User: The target is an HMA domain-containing protein from Pseudomonadota.

Target sequence: MIFFIIGALPNAIAWAQESTTTVIQVDGLSCPFCTYGLEKQLKKVVGVGSVSIDMKEGKATITMQQSVDDSVLRQAVEKAGFTARNISHR

Starting nanobody, numbered sequentially along the chain: DVQLQESGGGSVQAGGSLTLSCTASGLSVGLPLMGWYRQAPGKERELIATIDSDGDADYKDSVQGRFIITRDNTGDNTKSTVTLQMNRLKPEDTAVYYCNTASAGTRTETWGQGTRVTVSS

Co-folded model of the target and the binder:
Amino acid sequence: MIFFIIGALPNAIAWAQESTTTVIQVDGLSCPFCTYGLEKQLKKVVGVGSVSIDMKEGKATITMQQSVDDSVLRQAVEKAGFTARNISHR
Amino acid sequence: DVQLQESGGGSVQAGGSLTLSCTASGLSVGLPLMGWYRQAPGKERELIATIDSDGDADYKDSVQGRFIITRDNTGDNTKSTVTLQMNRLKPEDTAVYYCNTASAGTRTETWGQGTRVTVSS
Repeated sequence: MIFFIIGALPNAIAWAQESTTTVIQVDGLSCPFCTYGLEKQLKKVVGVGSVSIDMKEGKATITMQQSVDDSVLRQAVEKAGFTARNISHR
Repeated sequence: DVQLQESGGGSVQAGGSLTLSCTASGLSVGLPLMGWYRQAPGKERELIATIDSDGDADYKDSVQGRFIITRDNTGDNTKSTVTLQMNRLKPEDTAVYYCNTASAGTRTETWGQGTRVTVSS
């Protein structure tokens, strides 16, 4: 009896590693050096994967490799010298 | 708006040292990313050193090991001061040196007069 069954799948593989996308609306992004500084601080947050900054739209789009409290993201933005206006998860 | 003031430039012989200073004022947060750029005659302005709010410094390869950026972690959240210690200066370090900061109110089209560094062979 090989209940194996177990289906084996667990592994699912699948999805344990879901990345989610978070968009932060950021006030004060007015220069290329600003985007560099913001990216650097966001990448220091454990759980943040990629960071893409759109200076024109005033937003940072990040992929999250694990859950991170919004307050941690706000602090990273403030530490970089800006203000997080809105944080939305997709 | 943020105001930037550079100082400390001058003339030295090759192998000499200089210390530059930059104060950013009018900040809304106290320790934003700050950086030093330089512009040699006929060349584009280039970023050579940065220091972030945690004190982590990064350098362009051409100055790594010779230049040291540090910041004053004391004071209020409207001002930030950084220094650039330049050691073992070479004639190719001759340039006008500018600082800038990555904070709300910073504008890329506005640069101060900078501080001139001349290194004679």

All structures and binding effects discussed here are predictions, not measurements.

The first trial combines A102I, S103D and R107S in the binder's CDR3. What happens?

Model: Beforehand, Ala102 rests against target Phe33, Ser103 hydrogen-bonds to the backbone of target Gly81, and Arg107 has no lasting contact. The combination is predicted to strengthen binding and becomes the template, the design on which further mutations are made.

Ile102 reaches target Cys34 and Phe82 as well as Phe33, while Ser107 touches target Gly28 and makes a backbone hydrogen bond to Ser30. Asp103 has no steady partner, and binder Ala104 and Thr106 lose their hydrogen bonds, but binder Thr50 and Asp58 gain bonds to target Tyr36. Isoleucine may fill the hydrophobic patch better, although no single mutation can take the credit.

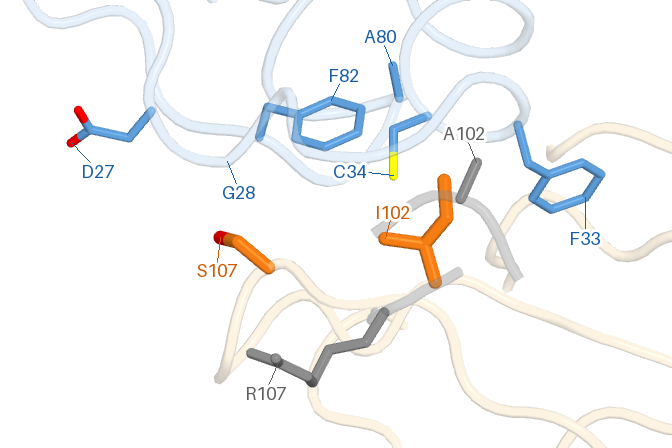
A102I and R107S, with old side chains in gray, new ones in orange and target residues, including Gly28, Phe33, Cys34 and Phe82, in blue. Throughout, dashed lines are the polar contacts of just the one model drawn; the discussion ignores those that don't recur across predictions.

User: What does T50I do in CDR2?

Model: Thr50 lies against target Tyr36 and hydrogen-bonds to it. The variant scores far below the template, with no reliable binding pose. Isoleucine is larger and has no hydroxyl, so it probably sacrifices the bond while crowding the ring.

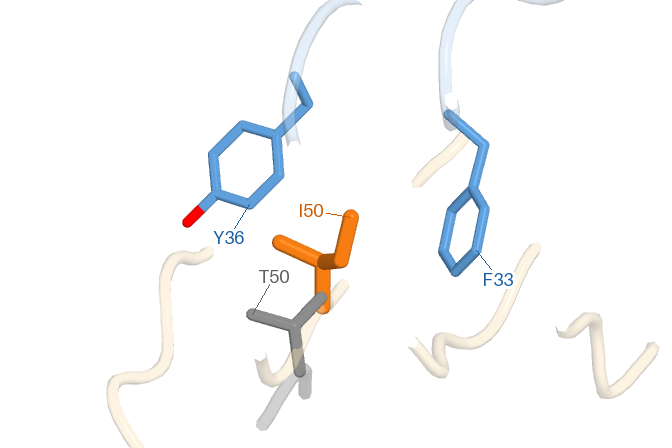
T50I beside target Phe33 and Tyr36.

User: And E109L in CDR3?

Model: Glu109 touches target Cys31 and Phe33. The mutation is computed to be unfavorable, so glutamate stays. Leucine touches the same two residues, which leaves the drop unexplained by contacts.

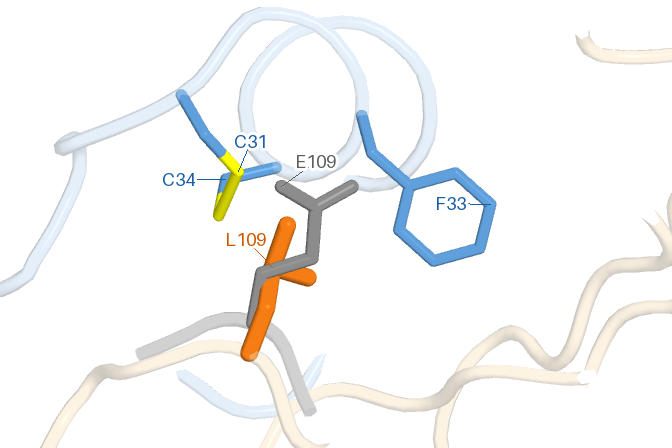
E109L with target Cys31, Phe33 and Cys34.

User: How does V29E in CDR1 fare?

Model: Val29 has no steady target contact in the template. The mutation is predicted to be helpful and is carried forward.

Glu29 has no steady contact either, but the interface shifts elsewhere. Binder Leu47 meets target Tyr36, and binder Ser107 trades its bond to target Ser30 for one to the Gly81 backbone while also touching Phe82. The benefit may be indirect, through loop shape or long-range attraction to the target's lysines.

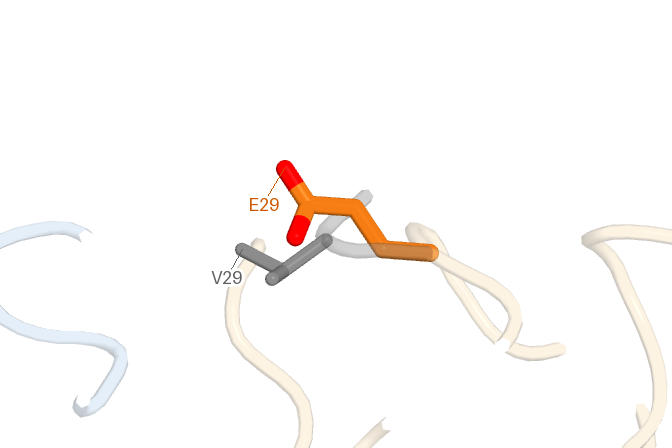
V29E, with no target residue near enough to be drawn.

User: What about E109Y?

Model: In the current template, Glu109 sits against target Cys31. Tyrosine is predicted to weaken binding greatly and is not kept. No dependable pose emerges, perhaps because the ring is too bulky or because the negative charge matters.

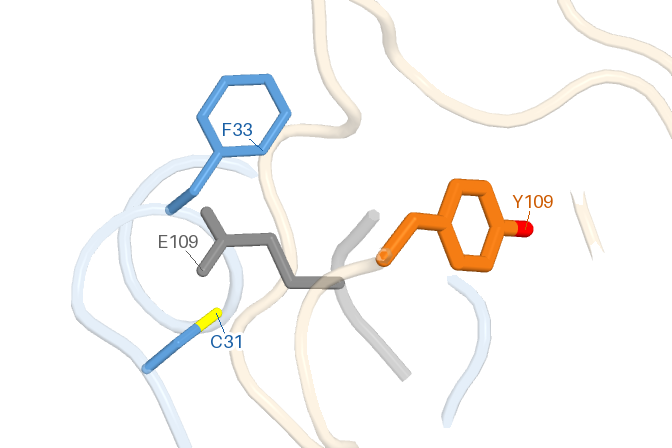
E109Y laid onto the template's pose, near target Cys31 and Phe33.

User: What comes of M34F in CDR1?

Model: Binder Met34 only grazes target Phe33. The variant scores above the template and replaces it.

The new phenylalanine also makes only marginal contact with Phe33. Elsewhere, binder Pro32 now meets target Ala80, and binder Asp56 gains a backbone hydrogen bond to target Lys40. Binder Leu47 and Thr50 lose contact with target Phe33, as does Ile102 with target Cys34. The ring may act within the nanobody, adjusting how its loops meet the target.

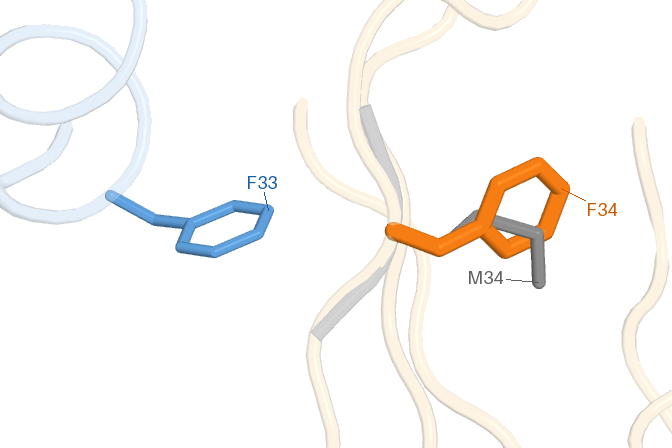
M34F near target Phe33.

User: How do D56W, A104D and E109Q do together?

Model: Asp56 has that backbone bond to target Lys40 and a salt bridge with Lys44. Ala104 brushes target Gly81, and Glu109 contacts target Cys31. The set is computed to be highly unfavorable and is dropped. It yields no trustworthy pose; losing the salt bridge is a plausible cause, but the three effects cannot be separated.

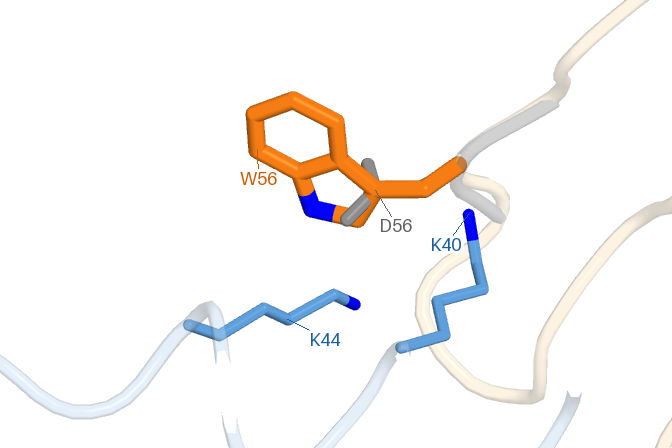
D56W laid onto the template's pose, with target Lys40 and Lys44.

User: What is the effect of N100G in CDR3?

Model: Asn100 rests on target Phe33. Glycine is predicted to be harmful, so the template stands.

Gly100 hardly reaches that ring. Binder Tyr37 also loses target Phe33, and Ile102 loses target Phe82, although binder Leu47 and Thr50 regain Phe33 and Leu33 picks up target Lys40. The asparagine side chain likely supports the packing around the target's two phenylalanines.

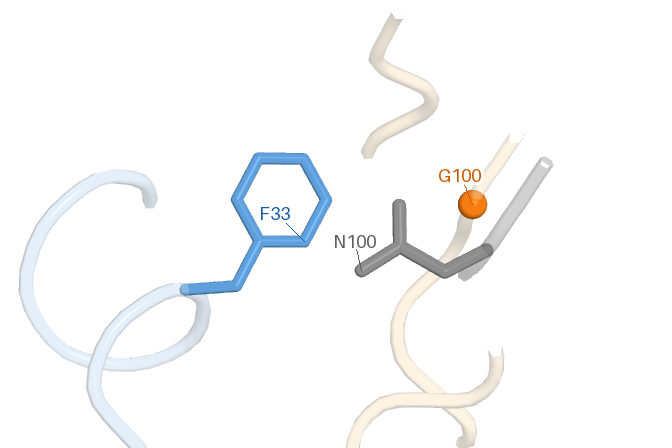
N100G beside target Phe33.

User: And D56N on its own?

Model: Asp56 pairs with target Lys44 and has a backbone bond to Lys40. This variant scores far below the template and cannot be placed on the target with confidence. Asparagine is nearly the same size but neutral, which suggests that the negative charge is what counts here.

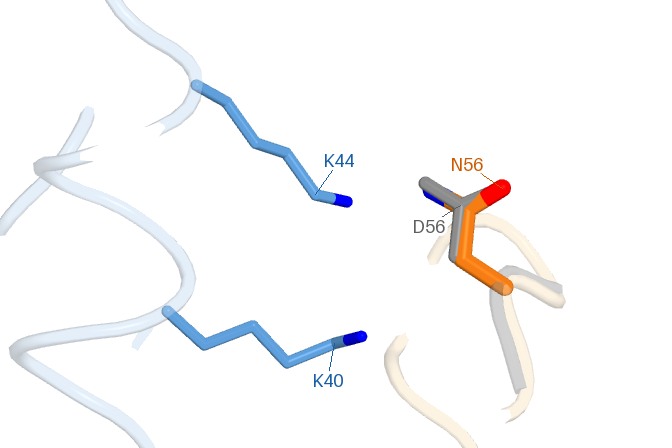
D56N laid onto the template's pose, near target Lys40 and Lys44.

User: How about E109A?

Model: Glu109 still contacts target Cys31. Alanine is predicted to be very harmful, and no reliable pose is found. Since small, aliphatic and aromatic replacements all lose ground, excess bulk cannot be the whole explanation. Glutamate's reach and charge may both contribute, though it shows no salt bridge to the target.

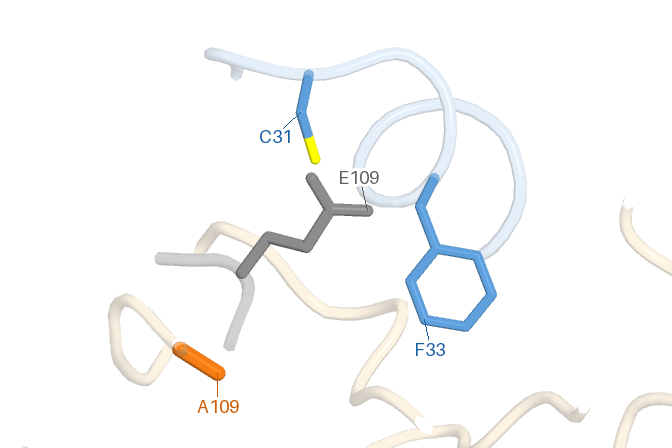
E109A laid onto the template's pose, with target Cys31 and Phe33.

User: What happens with T50I, D58F and A104G?

Model: Thr50 touches and hydrogen-bonds to target Tyr36, Asp58 forms a salt bridge with target Lys40, and Ala104 skims target Gly81. Together the mutations are predicted to weaken binding sharply, leaving the pose uncertain. T50I alone has a similar effect on an earlier template and may be enough, so this trial says little about the other two.

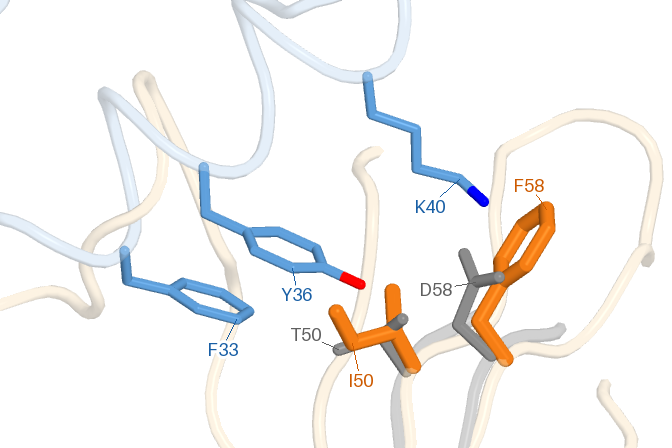
D58F and T50I laid onto the template's pose, with target Phe33, Tyr36 and Lys40.

User: And G35Y, D52T and D56A?

Model: Binder Gly35 scarcely contacts target Phe33. Asp52 lies against target Lys40 and forms salt bridges with it and Lys44, the same lysines that Asp56 engages. The combination is computed to be strongly unfavorable and gives no convincing pose. Removing two acids opposite these lysines is probably costly, and tyrosine may not fit in glycine's place.

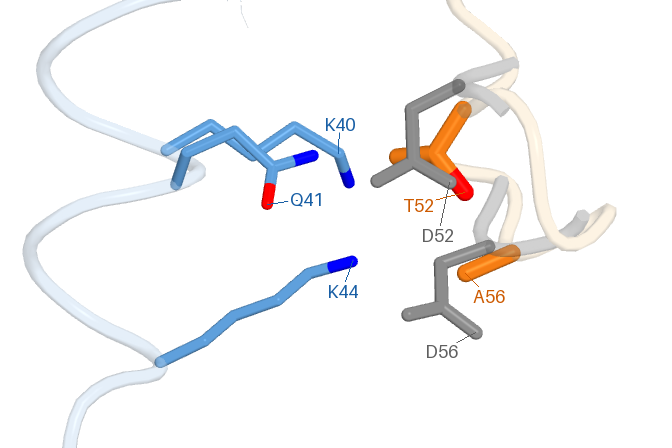
D52T and D56A laid onto the template's pose, with target Lys40, Gln41 and Lys44.

User: What does D52P do?

Model: Asp52 bridges target Lys40 and Lys44. The proline variant scores far below the template, with no well-defined placement. Proline cannot form either salt bridge, and its rigid backbone could also distort CDR2.

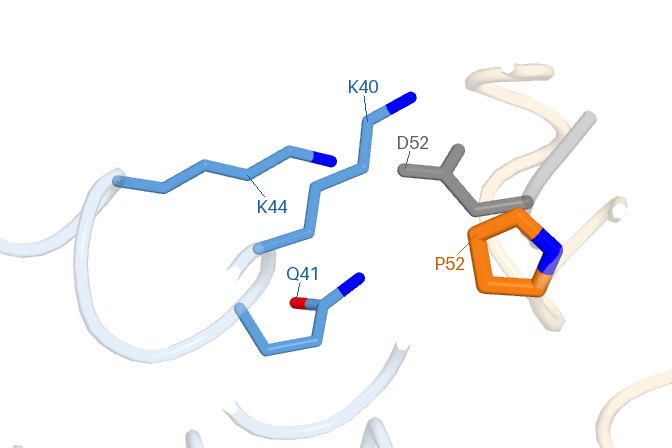
D52P with target Lys40, Gln41 and Lys44.

User: How does the set D58S, N100D and E109Q fare?

Model: Asp58 pairs with target Lys40, Asn100 contacts target Phe33, and Glu109 touches target Cys31. The set is predicted to be severely harmful, and no reliable complex results. It removes a salt-bridging acid, puts a charge beside an aromatic ring and neutralizes position 109, any of which might be responsible.

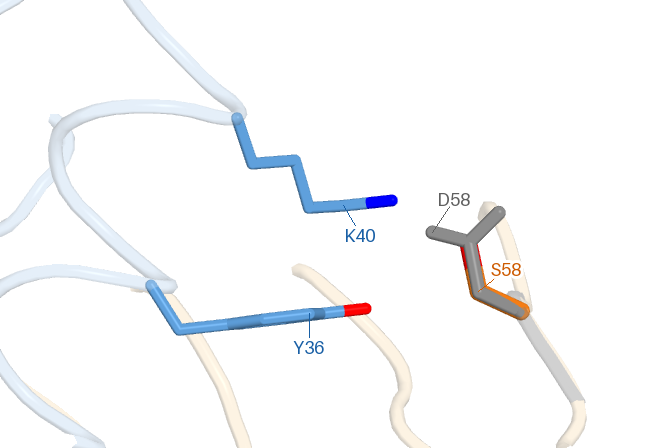
D58S laid onto the template's pose, near target Tyr36 and Lys40.

User: What about D52G?

Model: Asp52 again starts out paired with target Lys40 and Lys44. Glycine is predicted to weaken binding greatly, with no dependable pose. Flexible glycine and rigid proline both fare badly, which points to the missing carboxylate as the shared cause, though either could also disturb the loop.

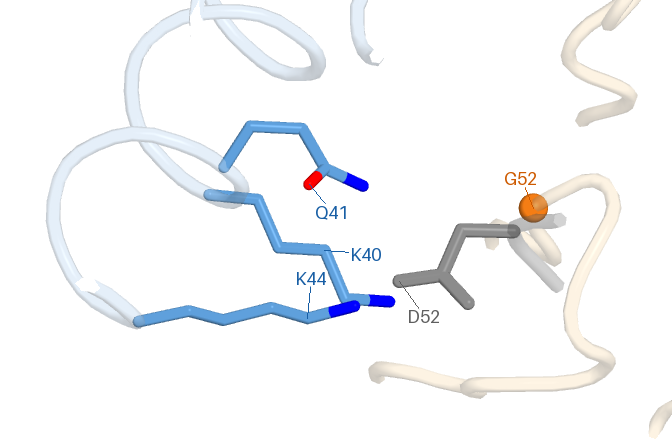
D52G with target Lys40, Gln41 and Lys44.

User: And L33V, G35Q and D56K?

Model: Binder Leu33 nestles against target Phe33 and Tyr36, Gly35 just reaches target Phe33, and Asp56 engages target Lys40 and Lys44. The variant scores far below the template and has no credible pose. A lysine at position 56 would likely repel the target's lysines, consistent with D56N, but the two CDR1 mutations may contribute too.

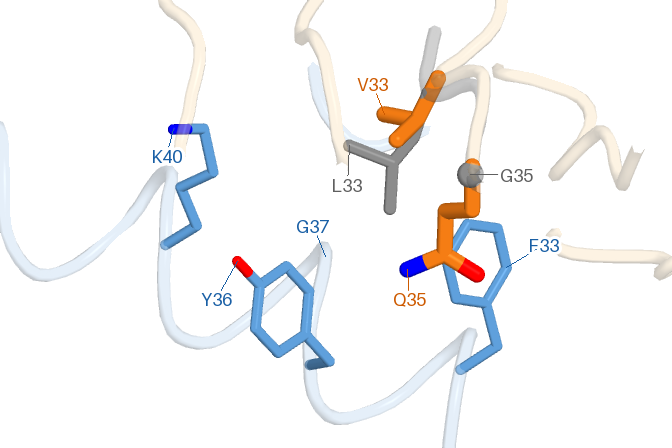
L33V and G35Q laid onto the template's pose, with target Phe33, Tyr36, Gly37 and Lys40.

User: Which design is best overall, and what does this target want from a binder?

Model: The best design carries V29E, M34F, A102I, S103D and R107S. It scores far above the starting nanobody, and its interface is predicted with confidence.

Final sequence: DVQLQESGGGSVQAGGSLTLSCTASGLSEGLPLFGWYRQAPGKERELIATIDSDGDADYKDSVQGRFIITRDNTGDNTKSTVTLQMNRLKPEDTAVYYCNTIDAGTSTETWGQGTRVTVSS

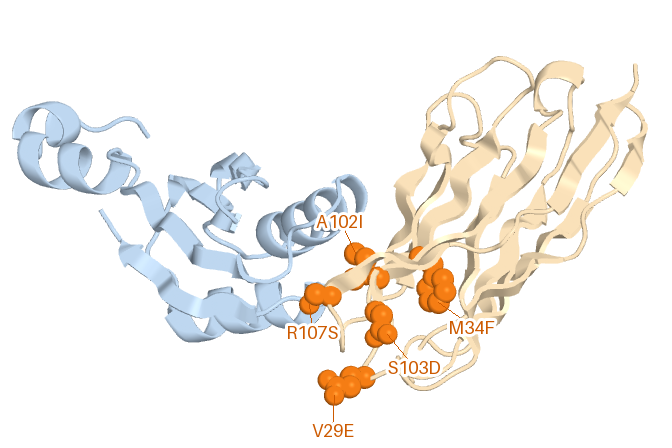
The whole final complex, with the target in pale blue, the binder in pale orange and side chains that differ from the start as orange spheres.

The predictions favor an acidic CDR2 facing the target's lysines. Binder Asp52 pairs with Lys40 and Lys44, Asp54 with Lys44 and Lys79, Asp56 with Lys44, and Asp58 with Lys40. The case is clearest for Asp52 and Asp56, where single mutations isolate the effect.

They also favor close packing around the target's aromatic rings. Binder Leu33, Tyr37, Asn100 and Ile102 surround target Phe33, with the hydrophobic Ile102 extending to Phe82. Binder Leu33, Leu47 and the small, hydrogen-bonding Thr50 meet target Tyr36. In CDR3, Ser107 bonds to the backbone of target Gly81, and glutamate is the preferred residue among those tried at 109, beside target Cys31. Binder Glu29 and Phe34 appear to help indirectly.

The predictions argue against removing the charge at binder positions 52 or 56, putting isoleucine at 50, trimming Asn100 to glycine, or exchanging Glu109 for a nonpolar or aromatic side chain.